Q: The target is an iron-binding protein from Planctomycetales, possibly a single domain of it: MADVTIRMRPNGPFLVEGKFELLDSDGNAFPLDPAKPAYALCRCGASANKPFCDGAHKNCDYESDEKAPSA

The starting minibinder is: SRREEIIEMYKEMKEIAAEFTKLYKENGADKEFLEKYKEMLKKFEEMYDEFYKMVMELLKEEGEDSKELKNMLSEGFMMLMMMEVKIERFENAN

The two are predicted to dock like this:
Amino acid sequence: MADVTIRMRPNGPFLVEGKFELLDSDGNAFPLDPAKPAYALCRCGASANKPFCDGAHKNCDYESDEKAPSA
Amino acid sequence: SRREEIIEMYKEMKEIAAEFTKLYKENGADKEFLEKYKEMLKKFEEMYDEFYKMVMELLKEEGEDSKELKNMLSEGFMMLMMMEVKIERFENAN
Repeated sequence: MADVTIRMRPNGPFLVEGKFELLDSDGNAFPLDPAKPAYALCRCGASANKPFCDGAHKNCDYESDEKAPSA
Repeated sequence: SRREEIIEMYKEMKEIAAEFTKLYKENGADKEFLEKYKEMLKKFEEMYDEFYKMVMELLKEEGEDSKELKNMLSEGFMMLMMMEVKIERFENAN
């Protein structure tokens, strides 16, 4: 059983559920609230608050809904 | 002010999300509440769409990067998405 799950939302962010660390390219941690059960991470690249999703994908016609090959 | 209007709308959005969470916790996947959950989600989504426009306009007009406003966008979006996910999980349960 995975302690953290990452699920693609259709045409939207990665939904990351569980306790995790998010590090920048220097290894410094983004502040995360341990009381929150999940975070949405930007996939489309258009968020004004990267790396977190802010719904920008809805306004840029982002299309991505890739399926896992063995599912 | 514009910023005050944005903050007030954000407070209203938080109240809707909190009420949704409370009702979902108390009543769960009860068929009688599914339509209420969907109504709350639709209302929240309409508010978030307007909220997003207002925040983006303020960020562009002021020419300044505001961490507080950007965080409010992401937090508001998370509220919306969690409501969507809970309803989806409800509908997928047979």

A: All structures and effects on binding described here come from computation, not from experiment.

Q: The first candidate makes L73R, E75A and R89M in the binder. L73 rests against target D54, E75 pairs with target K36, and R89 pairs with target E17 while lying near target R7. What happens?

A: It ranks worse than the start, with no reliable placement on the target. Giving up two salt bridges could contribute.

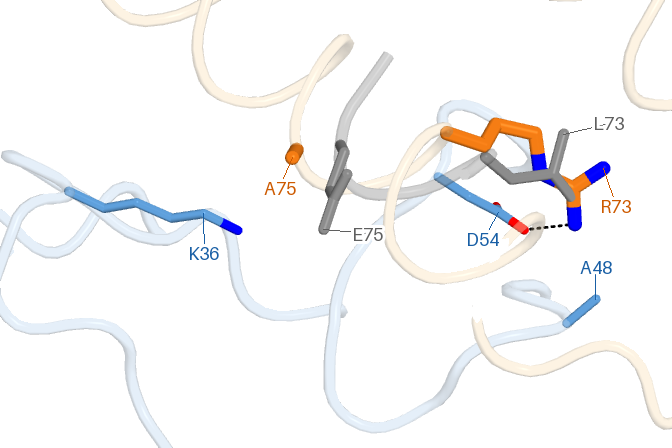
L73R and E75A near target K36, A48 and D54, with old side chains gray, new ones orange and target residues blue. Each close-up shows one of several predicted models, with close polar atoms joined by dashes; a bond that most other predictions lack is treated as absent in the text.

Q: What about L73F, L80F and E84W? L73 lies on target D54, L80 grazes target K58, and E84 grazes target R9 and K58.

A: A predicted loss, again without a dependable bound position. Three aromatic rings may be too bulky for this face of the third helix.

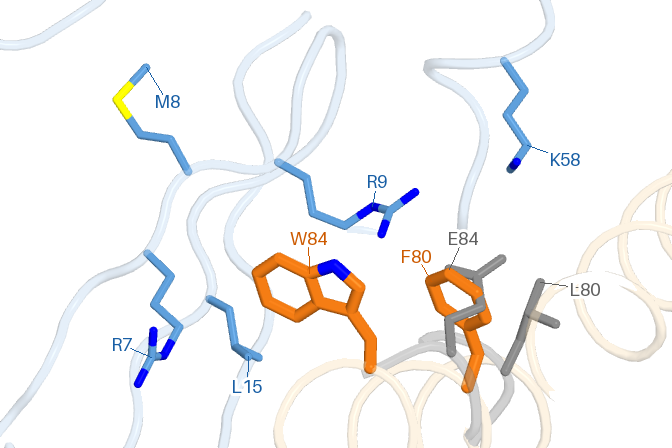
E84W and L80F beside target R7, R9, L15 and K58.

Q: And E15A, F77E and R89A? Binder E15 is away from the interface, F77 covers target P13, A40, C53, D54, G55 and H57, and R89 bridges to target E17.

A: The ranking is essentially unchanged, so the start remains the incumbent. E77 touches only target C53 and neither alanine makes steady contact, while binder M78 and M81 reach target P37 and P13. The ring's broad coverage appears dispensable.

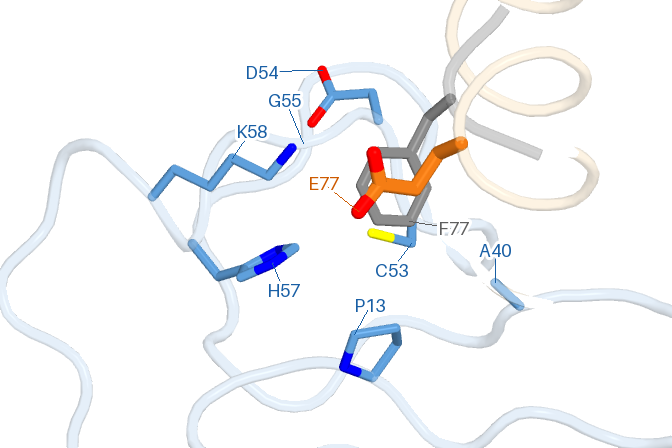
F77E with target P13, A40, C53, D54, G55 and H57.

Q: Suppose those same F77 and R89 residues change through F77Q and R89K.

A: This candidate is predicted to bind more tightly and becomes the incumbent. Q77 lies along target C53, D54 and G55, and K89 has no steady partner here. A neutral amide may suit this loop without putting another negative charge near target D54, though either substitution could be responsible.

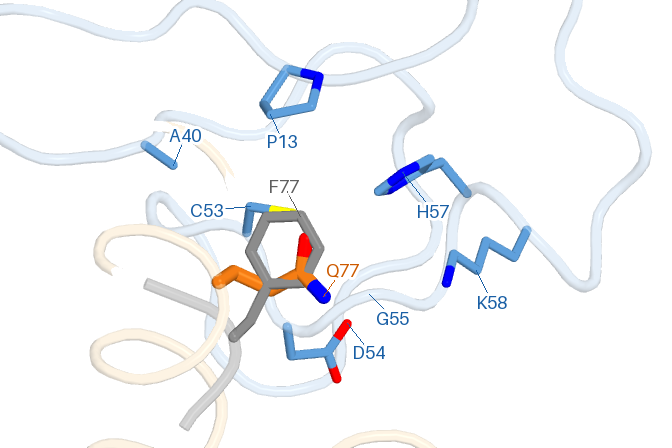
F77Q with target P13, A40, C53, D54, G55 and H57.

Q: Next come K43E, K67Q and Q77S. K43 has no lasting contact, K67 hydrogen-bonds to target N49, and Q77 spans target C53 to G55.

A: Predicted affinity decreases. Q67 keeps the hydrogen bond and E43 stays clear of the target, but S77 reaches only target D54. Serine may be too short to cover the loop.

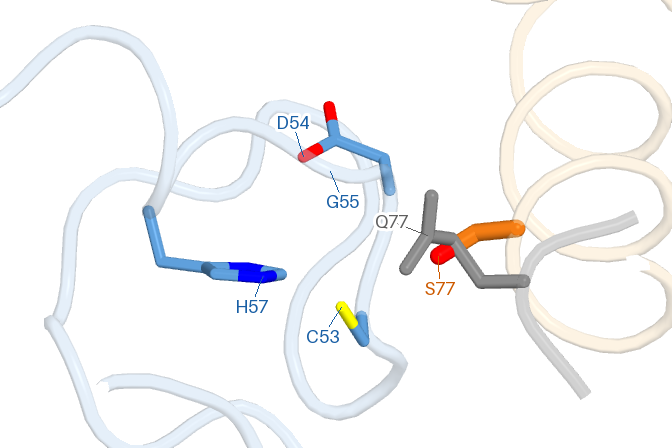
Q77S beside target C53, D54, G55 and H57.

Q: How do E5R, M72H and E75D fare? Of the old residues, only E75 engages the target, lying against K36 and forming a salt bridge with it.

A: They are expected to help, and all are carried forward. D75 holds the bridge with a shorter side chain, while R5 and H72 make no steady contact. The contacts offer no clear explanation.

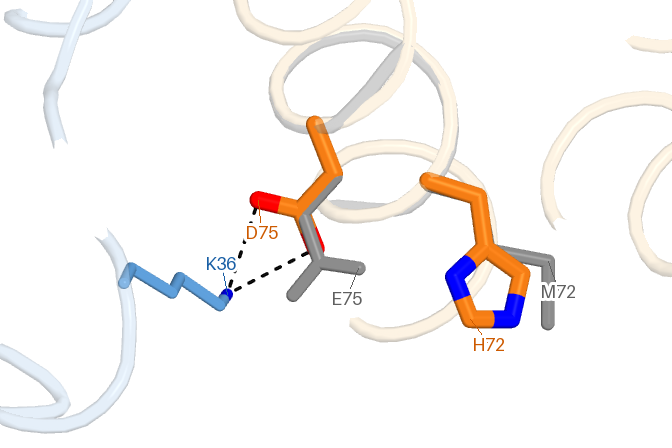
E75D and M72H, shown with target K36.

Q: Consider K67M, L73V and E84Q. In this incumbent, K67 brushes target N49, L73 sits on target D54, and E84 pairs with target R9.

A: The candidate is predicted to bind more weakly. M67 and V73 keep similar contacts, but Q84 offers target R9 only a hydrogen bond, and binder Y48 loses its bond to the target D54 backbone. Removing a charge pair plausibly contributes.

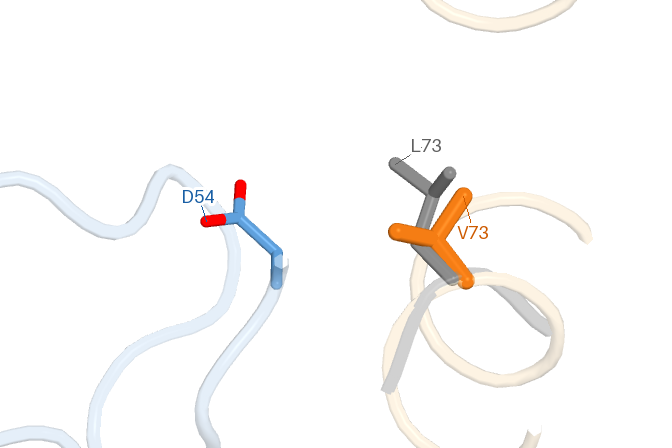
L73V against target D54.

Q: What of G63K, E68L and N92R? None of these binder positions steadily touches the target.

A: A predicted gain, making this the incumbent. The new side chains do not engage the target either, so any benefit is presumably indirect, perhaps through the binder's fold or overall charge.

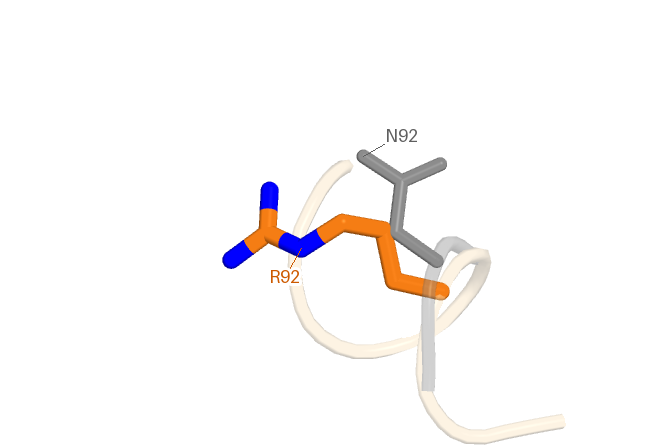
N92R, with no target residue near enough to draw.

Q: Now take E45K, M78Y and E88R. E45 pairs with target K58, M78 nestles against target P37 and A38, and E88 pairs with target R9.

A: The predicted loss is large, and no convincing complex emerges. Both charge reversals put positive side chains opposite positive target residues, a likely source of repulsion. Tyrosine's part cannot be separated out.

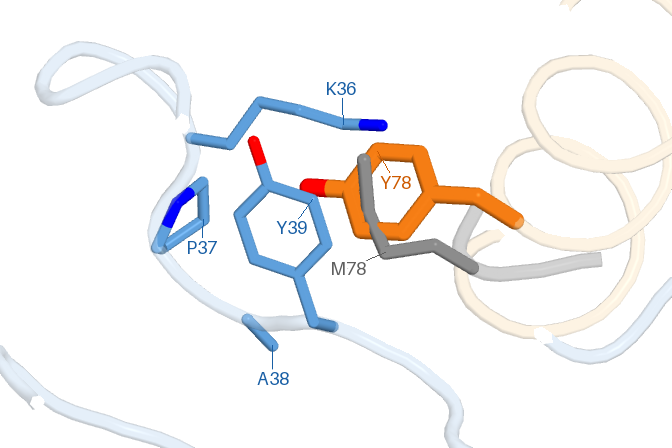
M78Y near target K36, P37, A38 and Y39.

Q: And Y52F, L73N and Q77R? Y52 leans on target G55 and hydrogen-bonds to target N59, L73 meets target D54, and Q77 covers target C53 to G55.

A: This ranks far worse. F52 lacks the hydroxyl for that bond and only skims target D54, while R77 brings a positive charge near target K58. Both changes may outweigh the new hydrogen bond from N73 to the target D54 backbone.

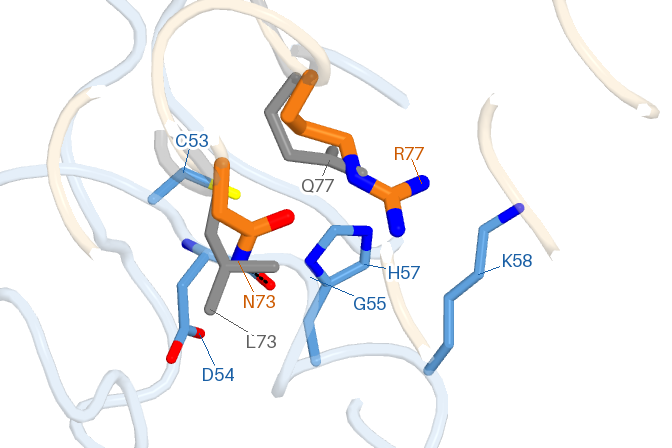
Q77R and L73N with target C53, D54, G55, H57 and K58.

Q: Another candidate has E45A, Y52H and K89Y. E45 bridges to target K58, Y52 contacts target G55 and N59, and K89 now sits near the like charge of target R7.

A: The combination is expected to hurt. A45 loses the bridge, H52 bonds to the target D54 backbone instead of tyrosine's partners, and Y89 scarcely meets target R7. Relieving that repulsion apparently does not cover the losses.

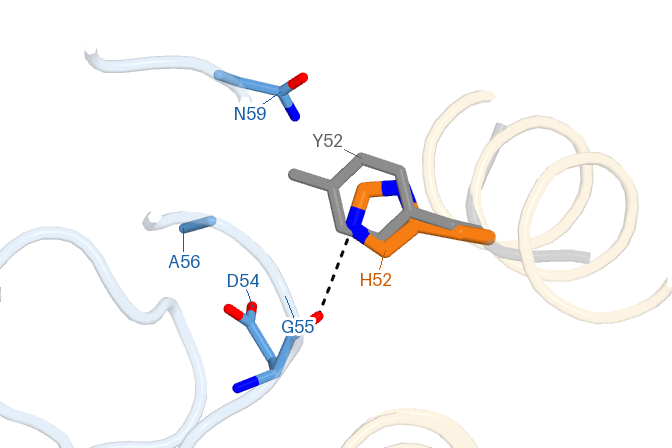
Y52H beside target D54, G55, A56 and N59.

Q: What follows from Y48R and N71T? Y48 hydrogen-bonds to the target D54 backbone, and N71 to target N49.

A: Weaker binding is predicted. R48 lands near target K58, T71 only grazes target K36 and N49, and binder K67 also loses its bond to target N49. Charge repulsion and a thinner hydrogen-bond network are both plausible causes.

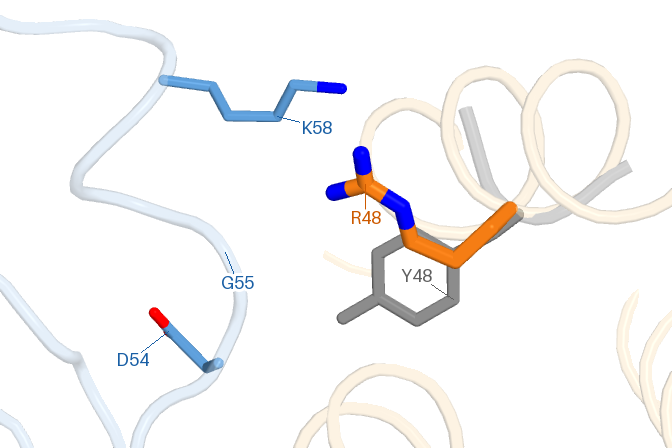
Y48R near target D54, G55 and K58.

Q: How about E45D, Y48H and M78I? E45 pairs with target K58, Y48 bonds to the target D54 backbone, and M78 contacts target P37 and A38.

A: Predicted affinity increases, giving a new incumbent. D45 keeps the bridge, H48 hardly touches target D54, and I78 settles on target A38 and Y39. Binder Y52 gains contact with target D54 and A56, and binder K70 bonds to the target A48 backbone, though binder M82 and V85 lose some packing. Compact side chains may let the helices seat better.

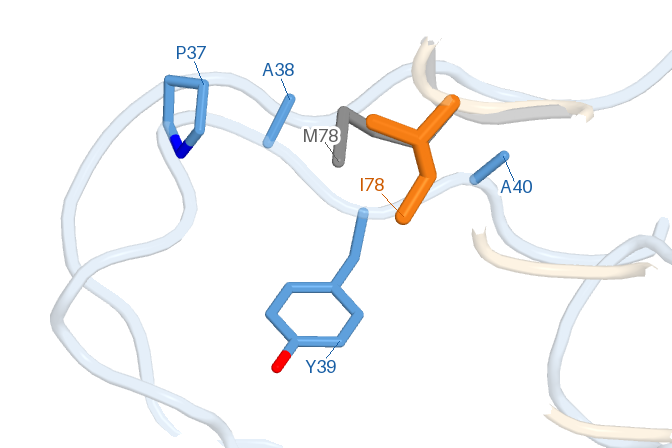
M78I with target P37, A38, Y39 and A40.

Q: Then there are D49W, K70N and S74W. D49 pairs with target K58, K70 packs and hydrogen-bonds at target A48 and N49, and S74 bonds to target N49 and the target C53 backbone.

A: The candidate ranks much worse and cannot be placed with confidence. Tryptophan probably overfills the serine's site, and the other substitutions remove a charge pair and shorten a well-connected side chain.

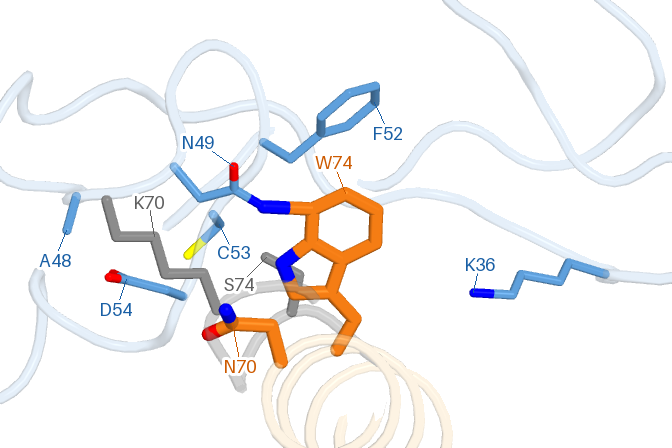
S74W and K70N among target K36, A48, N49, F52, C53 and D54.

Q: What do D49E, D75E and E84D do? The old residues form salt bridges with target K58, K36 and R9, respectively.

A: Predicted binding stays about level, so the incumbent stands. All three bridges survive, suggesting that charge matters more than length at these positions.

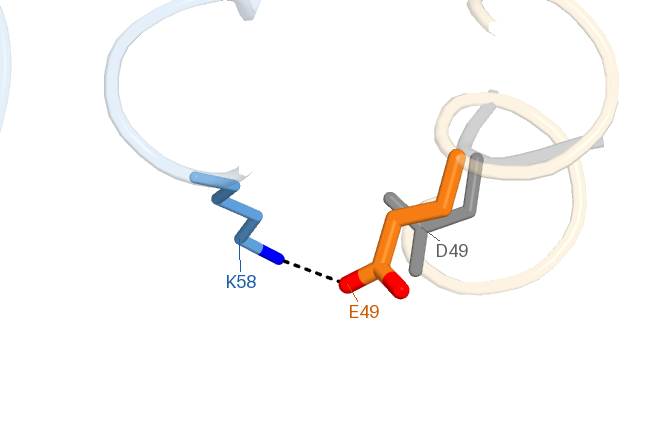
D49E next to target K58.

Q: And D45A, K67E and Q77A? D45 pairs with target K58, K67 bonds to target N49, and Q77 lies along target C53 to G55.

A: Predicted affinity decreases sharply. Both alanines make only glancing contact, and E67 has no steady partner. Weakening three attachment points at once probably accounts for it.

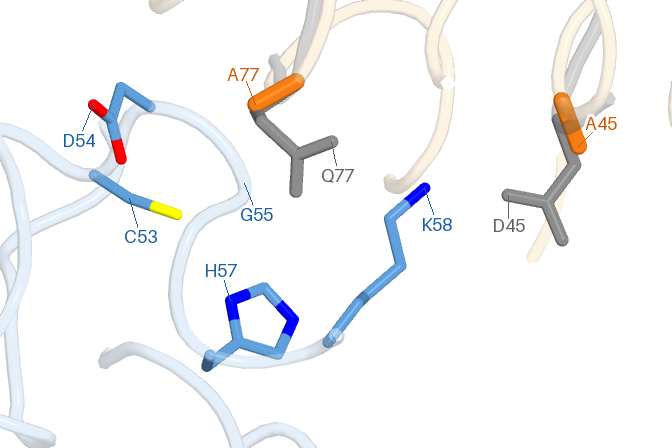
Q77A and D45A with target C53, D54, G55, H57 and K58.

Q: Which design is best overall?

A: The incumbent carrying E5R, E45D, Y48H, G63K, E68L, M72H, E75D, F77Q, M78I, R89K and N92R. It ranks far better than the start, and its interface is predicted with confidence.

Its sequence is: SRRERIIEMYKEMKEIAAEFTKLYKENGADKEFLEKYKEMLKKFDEMHDEFYKMVMELLKEEKEDSKLLKNHLSDGQIMLMMMEVKIEKFERAN

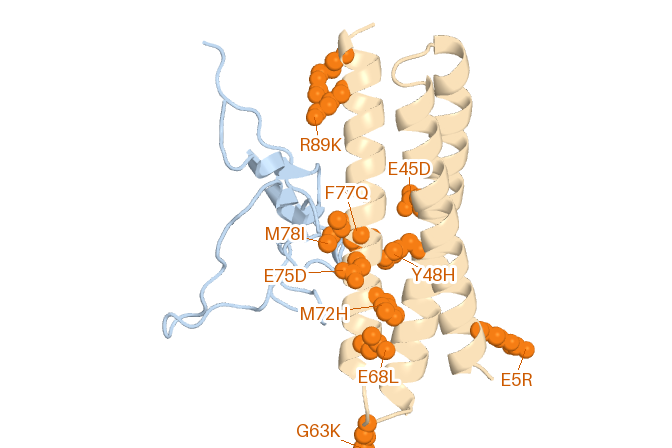
The whole final complex, with the target pale blue, the binder pale orange and side chains that differ from the start as orange spheres.

Q: What does this target want from a binder?

A: The predictions favor acids opposite its positive residues: binder 45 and 49 for target K58, 75 for target K36, and 84 and 88 for target R9. Aspartate and glutamate both serve where they were swapped.

They also favor binder K67, K70, N71 and a small S74 hydrogen-bonding around target N49, with Y52, L73 and a neutral, medium-length Q77 against the target stretch from C53 to A56. Nonpolar binder I78, M81 and M82 cover the target surface around P13, L15 and P37 to Y39.

Poorly ranked candidates suggest avoiding positive charges facing target K58 or R9, large aromatics crowding the third helix's contact face, very short side chains at binder 77, and the loss of salt bridges. Since substitutions always come in groups, these preferences are inferences about individual positions.